# Mutating a minibinder against an LLM class flavin-dependent oxidoreductase

Target, from the Terrabacteria group: MNSEHMILGVALTNSFGAHPAAWRLPHVNPEAYTDIDVTVEHARTAERGGLQFVFIADRLFLHGDLAVSNPLFNMDPIVTLSAVAQATERIGLAGTASTSFFEPYLLARQLKTLDVISNGRVGWNAVPSFEPDAFANFGKEPPAREKKYERLHEVMQVVQALWGSWGYEAGKPDQQEGTPIRHM

Starting binder: DEEEQMFVWLRPMFPIGSEIAFIDEDGDIIFMRVVEDENGNTIAVQIDPDEIENAAARRLAEEAASN

Here is the predicted structure of the unmutated complex.
Amino acid sequence: MNSEHMILGVALTNSFGAHPAAWRLPHVNPEAYTDIDVTVEHARTAERGGLQFVFIADRLFLHGDLAVSNPLFNMDPIVTLSAVAQATERIGLAGTASTSFFEPYLLARQLKTLDVISNGRVGWNAVPSFEPDAFANFGKEPPAREKKYERLHEVMQVVQALWGSWGYEAGKPDQQEGTPIRHM
Amino acid sequence: DEEEQMFVWLRPMFPIGSEIAFIDEDGDIIFMRVVEDENGNTIAVQIDPDEIENAAARRLAEEAASN
């Protein structure tokens, strides 16, 4: 079996609805959607089970199902993963952050901060977002599909360049070819 | 419009060519492959289950299809 190239992950969910049965707490609290201890417990269970990463999706709008006890808001994936990082040791931490709604420098710094906190376990799910309700929450009209992907690629290039400048050399001696080790 | 999902890892967690299977928030199994993009960056992109080369991942895709 060629299992060492197979990477297994699972989404963390706190919603009351359509929960996949991949893992289930026997005493799920109806208020679990904002209970960080539930999220942490799910991540610890995944780690104990040998999964390689957990993933948190993001929705920047409220769905029309609110009348059925859906959460009033979605917790921010990166902030939530900071709590998970402190409660886990080895599992990868993948968080969604839309390229349409974040300033690239701030996003890069936020993700790098989680990288430092987690000791190198951070993944970024880079999405352009397409829901008009998400754009409306930012006071925007949805741009054309081409423009969303142009922005996505631009943001990815900036973020990856910043990461290369920061984390790639953070633990190394100053051996750069005549440039300072910090450009901030 | 269908949103393309793309995973980017700050540190090399998974080598190029690795295959990923994960259960999303709806309980669906999503398959991805770690690749090098046109600029040399390491990313993971979603793939069709029929493109899976890893034997364990192929069995998982076959089991999901039969359920």

All structures and binding effects here are computational predictions, not experimental measurements.

## Mutant 1

The starting binder, our first reference, receives leucine 10 to isoleucine, alanine 21 to proline and glutamate 25 to glutamine. Leu10 touches target Lys112, Asp115 and Trp163, Ala21 forms backbone hydrogen bonds with target Ile7 and Gly9, and Glu25 is peripheral. In which direction does this push predicted binding?

Prediction: Sharply downward. Proline lacks an amide hydrogen, and binder residues 21 and 19 both lose their bonds to target Ile7. Broken strand pairing probably matters more than Ile10 trading target Lys112 for Leu111.

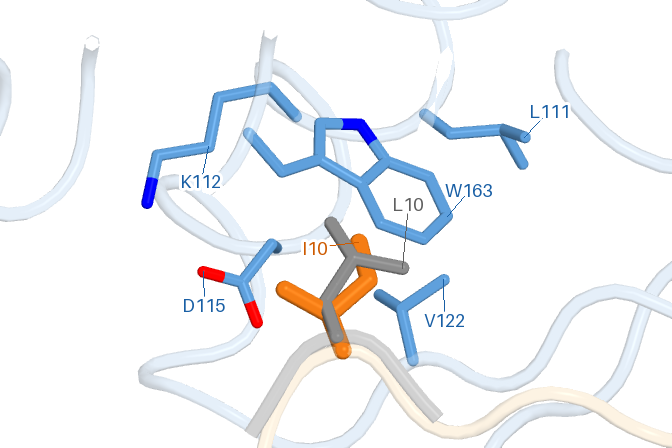
Leucine 10 to isoleucine near target Leu111, Lys112 and Trp163, with the old side chain gray, the new orange and the target blue. Each close-up shows one of several predicted models, with close polar atoms joined by dashes; the discussion ignores those that don't recur across predictions.

## Mutant 2

The mutations are methionine 6 to isoleucine, aspartate 24 to methionine and asparagine 41 to phenylalanine. Met6 touches target Met156, Asp24 grazes target Ala11, and Asn41 hydrogen-bonds to target Gln160. How does this look for modelled binding?

Prediction: Promising; binding improves, and this becomes the reference. Ile6 rests on target Ala126, while Met24 remains marginal. Phe41 reaches target Gln160, Trp163, Tyr168 and Glu169, so covering this partly aromatic patch plausibly outweighs the lost hydrogen bond.

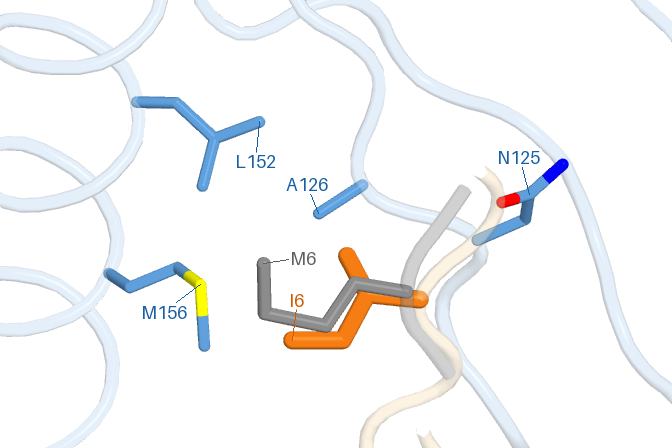
Methionine 6 to isoleucine near target Ala126 and Met156.

## Mutant 3

Ala21 touches target Met6, Phe41 covers the aromatic patch, and Ile43 grazes target Gln160. So if I introduce alanine 21 to glycine, phenylalanine 41 to tyrosine and isoleucine 43 to tyrosine, does predicted binding go down?

Prediction: Yes, it drops. Tyr43 finds target Met156, but Tyr41 retains only target Gln160, and Gly21 loses target Met6. Reduced packing and a more flexible strand may both contribute.

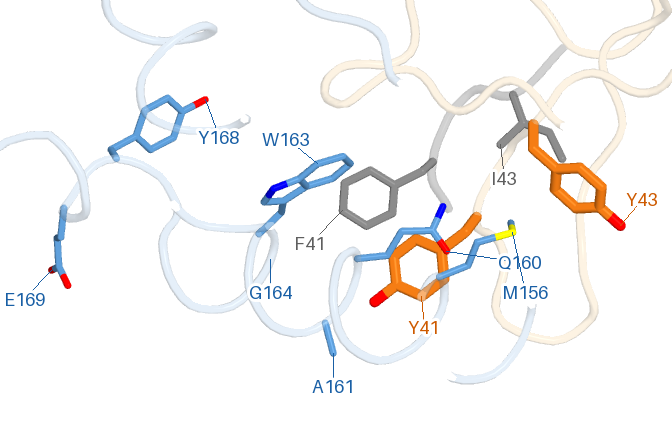
Phenylalanine 41 and isoleucine 43 to tyrosine near target Met156, Gln160 and Trp163.

## Mutant 4

Glu3 hydrogen-bonds to target Ser129's backbone, Glu19 pairs with target Ile7, and Phe41 lies against target Trp163. Do glutamate 3 to glutamine, glutamate 19 to arginine and phenylalanine 41 to leucine make the modelled association less stable?

Prediction: Yes, it becomes less stable. Arg19 keeps its pairing, but Gln3 loses the hydrogen bond and Leu41 reaches only target Gln160. Binder Asp1 also loses its salt bridge to target Arg145. Any of these losses could matter.

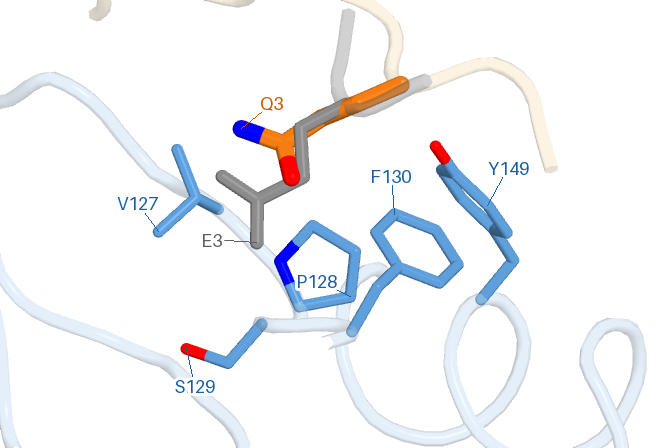
Glutamate 3 to glutamine near target Val127, Ser129 and Phe130.

## Mutant 5

This mutant combines phenylalanine 22, isoleucine 23 and isoleucine 52, each to leucine. Phe22 contacts target residues including Phe53 and Phe55, Ile23 pairs with target Gly9 and Ala11, and Ile52 has no lasting contact. Is its predicted binding worse than the reference's?

Prediction: No, it's better, and it becomes the reference. The leucines preserve most contacts, and binder Met24 now meets target Phe55. A smaller residue 22 may let the strand settle, though no mutation is tested alone.

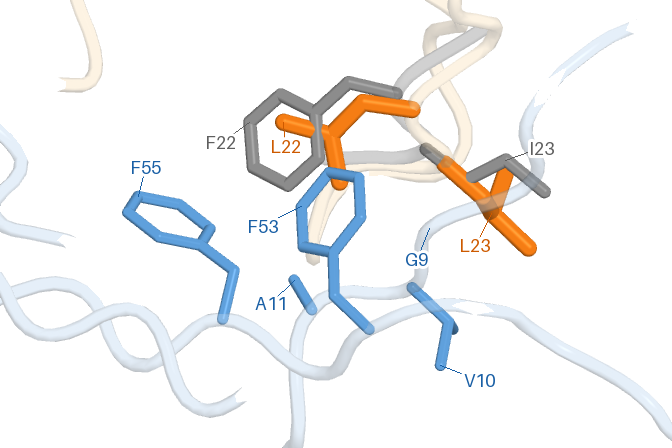
Phenylalanine 22 and isoleucine 23 to leucine near target Val10, Phe53 and Phe55.

## Mutant 6

Ile6 touches target Ala126 and Met156, Phe14 touches target Ile7, Gln52 and Phe53, and Glu38 hydrogen-bonds to target Gln157. In which direction do isoleucine 6 to alanine, phenylalanine 14 to tryptophan and glutamate 38 to arginine push predicted binding?

Prediction: Nowhere; it stays put, as does the reference. Ala6 keeps only its backbone bond, Trp14 touches only target Ile7, and Arg38 loses the hydrogen bond. These side chains appear to have some latitude.

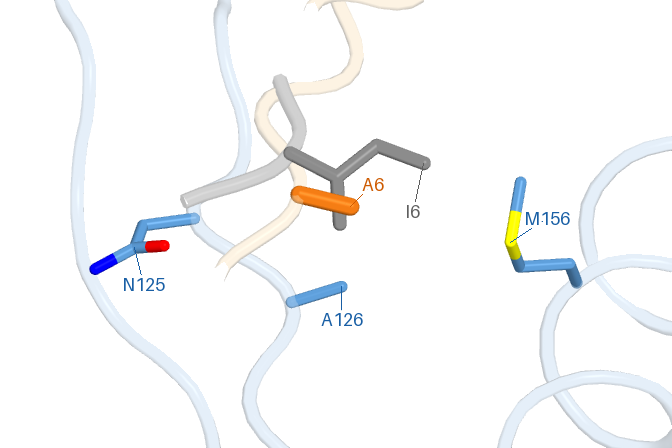
Isoleucine 6 to alanine near target Ala126 and Met156.

## Mutant 7

Glu4 grazes target Tyr149, while Leu10 and Glu19 form backbone bonds with target Val122 and Ile7, respectively. How do glutamate 4 to lysine, leucine 10 to proline and glutamate 19 to aspartate look for modelled binding?

Prediction: Unremarkable, with binding essentially unchanged and the reference retained. Lys4 and Asp19 behave like their predecessors. Pro10 forfeits the backbone bond but still touches target Asp115, Val122 and Trp163; its rigidity may compensate in this loop.

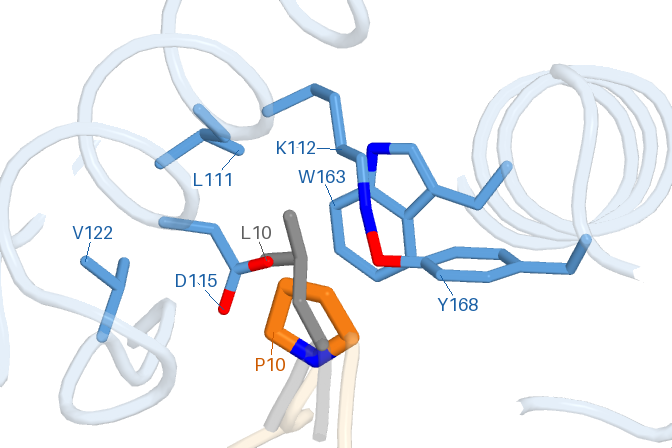
Leucine 10 to proline near target Val122, Trp163 and Tyr168.

## Mutant 8

Trp9 touches target Phe53, Val122 and Gly123, while Leu22 and Leu23 lie along target Gly9 and Val10. So if I introduce tryptophan 9 to tyrosine, leucine 22 to tyrosine and leucine 23 to asparagine, does predicted binding go down?

Prediction: No, it holds steady, leaving the reference in place. Tyr9 keeps only target Gly123, Tyr22 loses target Val10, and Asn23 loses its bond to target Gly9. New packing by binder Val8 and Met13 may offset this.

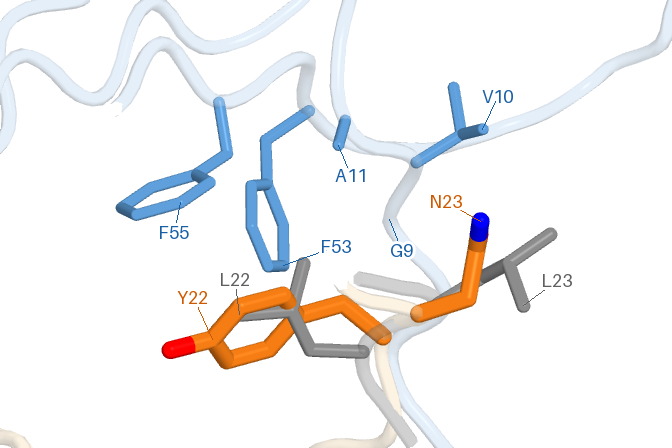
Leucine 22 to tyrosine and leucine 23 to asparagine near target Gly9, Val10 and Phe55.

## Mutant 9

Ser18 and Asn54 skim the target's N-terminal stretch, and Glu53 has no persistent contact. Do serine 18 to glycine, glutamate 53 to valine and asparagine 54 to serine destabilize the modelled association?

Prediction: No, stability is about the same, and the reference stands. The replacements hardly engage the target either, which probably explains their small effect.

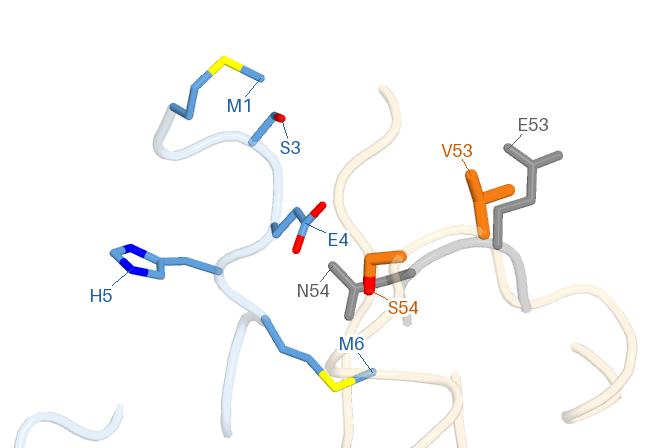
Asparagine 54 to serine and glutamate 53 to valine, shown with target Ser3, His5 and Met6.

## Mutant 10

The mutations are proline 12 to tyrosine, arginine 33 to isoleucine and alanine 57 to valine. Pro12 touches target Pro173, Ala57 touches target Met6, and Arg33 has no stable contact. Is predicted binding worse than the reference's?

Prediction: Yes, worse. Ile33 and Val57 add no contacts. Tyr12 gains hydrogen bonds and packs against target Gly92 and Arg121, but binder Met13 loses those same partners. Tyrosine may displace its neighbor while loosening the loop.

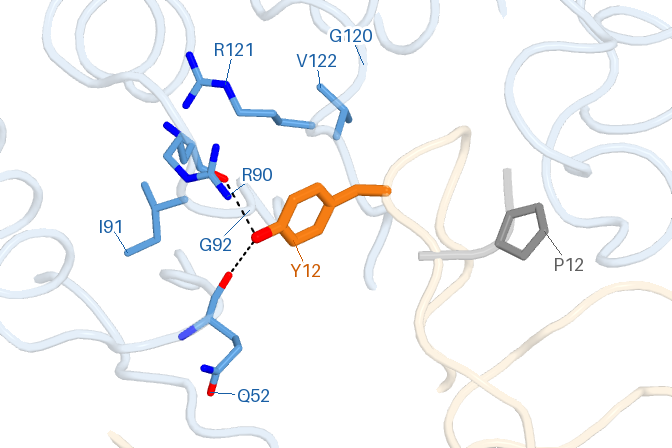
Proline 12 to tyrosine near target Gly92 and Arg121, with the old binder superimposed on the new pose.

## Mutant 11

Glu19 pairs with target Ile7, Leu22 contacts target Phe53 and Phe55, and Phe41 touches target Gln160 and Trp163. In which direction do glutamate 19 to valine, leucine 22 to tyrosine and phenylalanine 41 to glutamate push predicted binding?

Prediction: Steeply downward, although Val19 adds a backbone bond to target His5. Tyr22 loses target Val10, as in the tolerated mutant 8. Suspicion therefore falls more on Glu41, whose charged side chain abandons target Trp163.

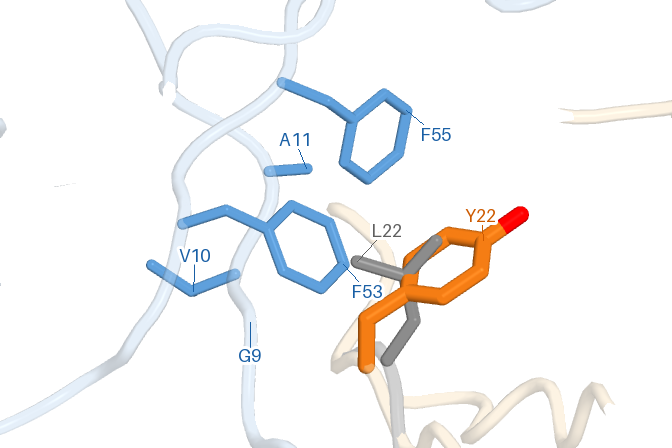
Leucine 22 to tyrosine near target Val10, Phe53 and Phe55.

## Mutant 12

Asp1 forms a salt bridge with target Arg145, Leu22 meets target Phe53 and Phe55, and Phe41 meets target Trp163. How do aspartate 1 to serine, leucine 22 to phenylalanine and phenylalanine 41 to asparagine look for modelled binding?

Prediction: Very poor; binding deteriorates greatly. Ser1 disengages, while Phe22 keeps leucine's partners. Asn41 hydrogen-bonds to target Gln160 but leaves Trp163, and binder Asp37 and Glu38 lose their hydrogen bonds. Phe41 may help anchor this whole region.

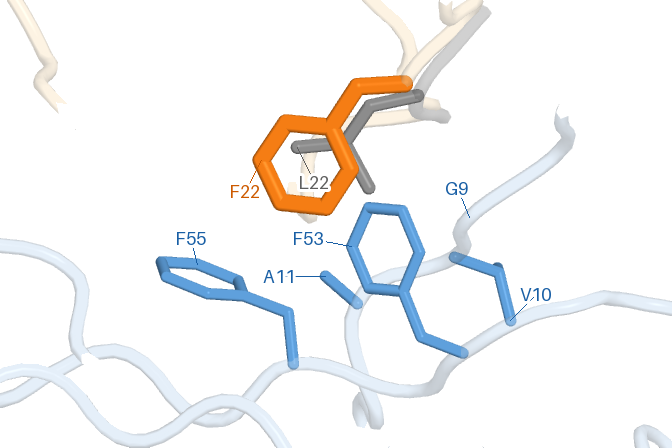
Leucine 22 to phenylalanine near target Phe53 and Phe55.

## Mutant 13

Asp1 bridges to target Arg145, Leu23 pairs with target Gly9 and Ala11, and Arg33 makes no regular contact. So if I introduce aspartate 1 to phenylalanine, leucine 23 to isoleucine and arginine 33 to phenylalanine, does predicted binding go down?

Prediction: No, it holds steady, and the reference remains. Ile23 preserves the pairing, and neither phenylalanine engages the target. The terminal salt bridge appears dispensable.

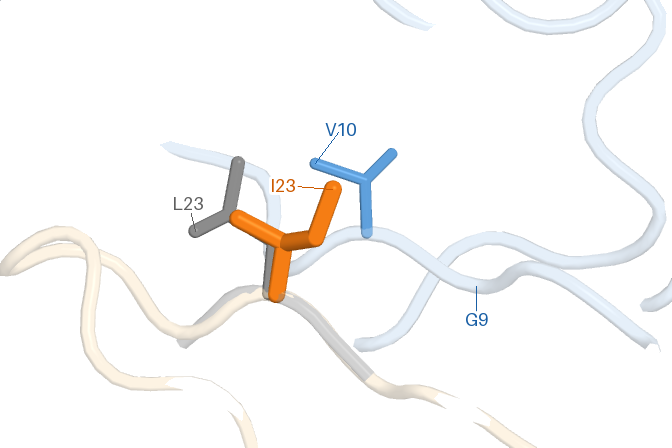
Leucine 23 to isoleucine near target Gly9 and Val10.

## Mutant 14

Glu3 hydrogen-bonds to target Ser129, Ile20 touches target Ile7 and Phe53, and Met24 touches target Phe55. Do glutamate 3 to valine, isoleucine 20 to phenylalanine and methionine 24 to leucine make the modelled association less stable?

Prediction: Yes, stability falls. Phe20 keeps its partners, but Leu24 only brushes target Phe55. Val3 retains just target Phe130 and has no side-chain acceptor for the backbone hydrogen bond, a plausible cost.

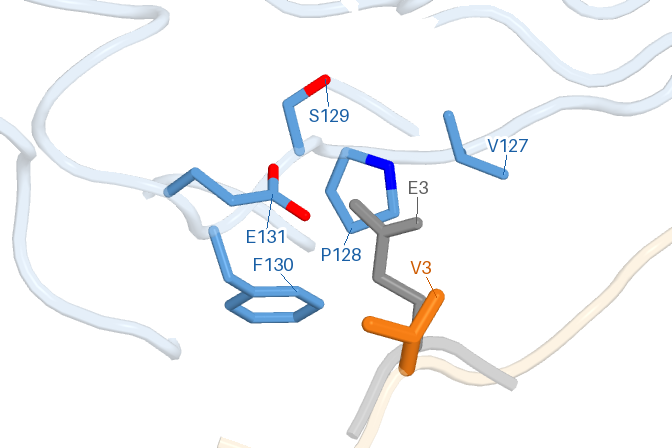
Glutamate 3 to valine near target Ser129 and Phe130.

## Mutant 15

This mutant carries leucine 10 to proline, isoleucine 30 to valine and methionine 32 to glutamine. Of these, only Leu10 consistently touches the target, at Asp115, Val122, Trp163 and Tyr168. Is predicted binding worse than the reference's?

Prediction: No, it's better, and this becomes the reference. Pro10 keeps the last three partners without its backbone bond, Gln32 grazes target Phe53, and binder Trp9 gains target Gly92. Since mutant 7 also carries Pro10 without improving, the accompanying mutations may matter; the contacts do not settle it.

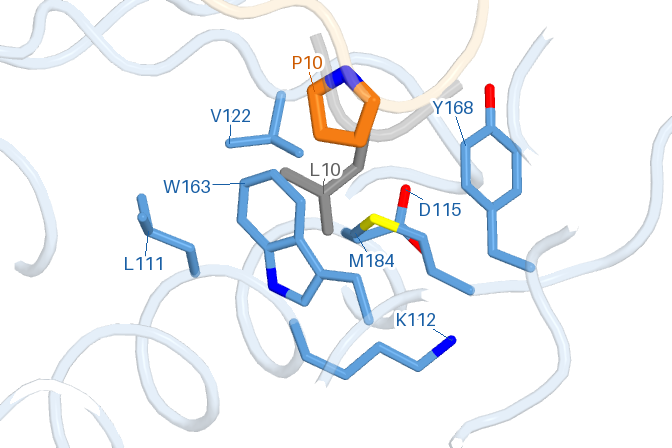
Leucine 10 to proline near target Asp115, Val122, Trp163 and Tyr168.

## Mutant 16

Glu2 skims target Arg145 and Tyr149, while Phe14 and Ile20 both contact target Ile7 and Phe53. In which direction do glutamate 2 to glutamine, phenylalanine 14 to asparagine and isoleucine 20 to proline push predicted binding?

Prediction: Far downward, with no reliable bound structure from which to read contacts. Asparagine probably weakens the hydrophobic cluster, and proline may distort the binder strand.

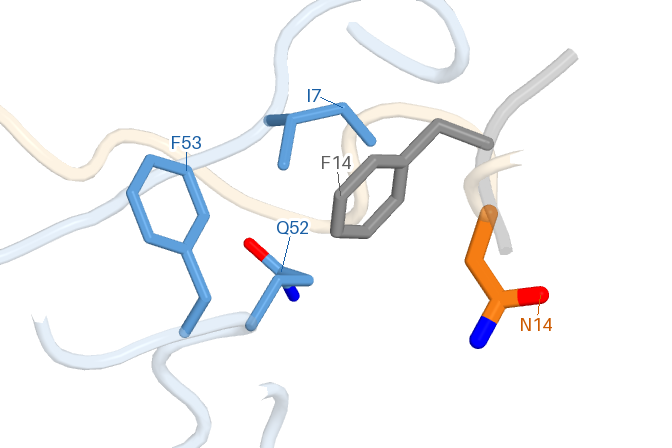
Phenylalanine 14 to asparagine near target Ile7, Gln52 and Phe53, with the mutant superimposed on the reference's pose.

## Mutant 17

Glu3 hydrogen-bonds to the backbone of target Ser129 and Phe130, and Ile20 and Leu22 share target Phe53. How do glutamate 3 to phenylalanine, isoleucine 20 to leucine and leucine 22 to tyrosine look for modelled binding?

Prediction: Poor; binding deteriorates markedly. Leu20 keeps its partners, but Phe3 loses the hydrogen bonds, Tyr22 loses target Val10 and Phe55, and binder Trp9 loses target Phe53, Gly92 and Ala94. Polar anchoring and hydrophobic packing both seem to suffer.

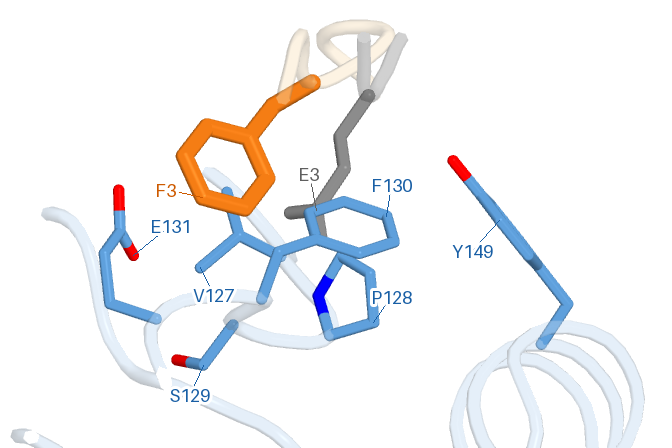
Glutamate 3 to phenylalanine near target Pro128, Ser129 and Phe130.

## Mutant 18

Val8 and Pro10 both touch target Trp163, and Asp37 hydrogen-bonds to target Gln160. So if I introduce valine 8 to leucine, proline 10 to serine and aspartate 37 to arginine, does predicted binding go down?

Prediction: Yes, it drops. Leu8 adds target Met156 and Gln160, and Ser10 hydrogen-bonds to target Asp115 and Val122. However, Arg37 disengages, and binder Glu38 and Asn39 lose their bonds to target Gln157. Losing this polar network may outweigh the gains.

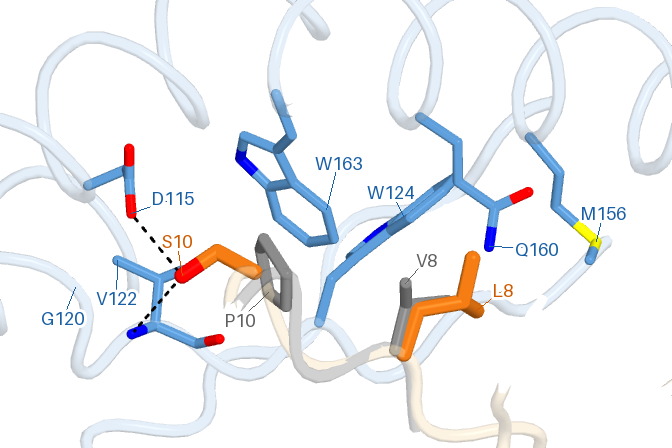
Valine 8 to leucine and proline 10 to serine near target Asp115, Val122 and Trp163.

## What the predictions favor

The best design is mutant 15, which also carries the mutations of mutants 2 and 5. It has a confidently modelled interface and is predicted to bind far better than the starting binder.

Final binder: DEEEQIFVWPRPMFPIGSEIALLMEDGDIVFQRVVEDENGFTIAVQIDPDELENAAARRLAEEAASN

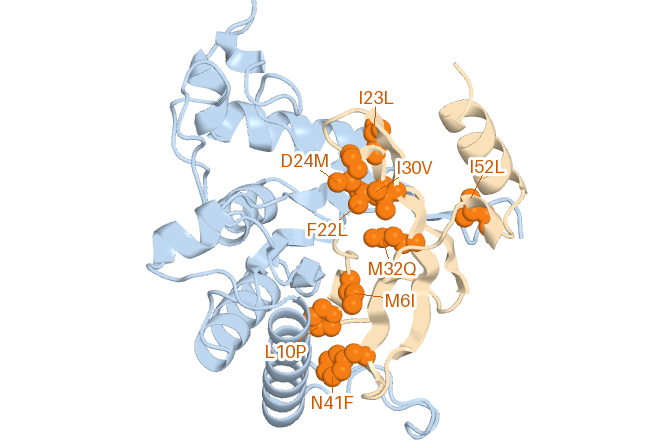
The final complex, with the target pale blue, the binder pale orange and side chains that differ from the start as orange spheres.

The predictions favor two binder strands pairing with the target's backbone: residues 6 and 8 with target Ala126 and Trp124, and residues 19, 21 and 23 with target Ile7, Gly9 and Ala11. Hydrophobic binder side chains, notably Phe7, Trp9, Phe14, Ile20, Leu22 and Met24, cover the surface around target Phe53 and Phe55.

Although mutations are never tested singly, the clearest preference is for binder Phe41 against target Trp163: every mutant replacing it is predicted to bind worse. The same holds for Glu3, whose carboxylate bonds to the target's backbone at Ser129, and for Ile20. Short polar side chains at binder positions 37 and 39 appear to suit target Gln157 and Gln160, while positions 1, 6 and 23 seem more forgiving.

Proline fits the binder's loop at position 10, but the predictions argue against it at strand positions 20 and 21. They also caution against bulk at 12, a small polar residue at 14, and new contacts gained at the expense of established ones.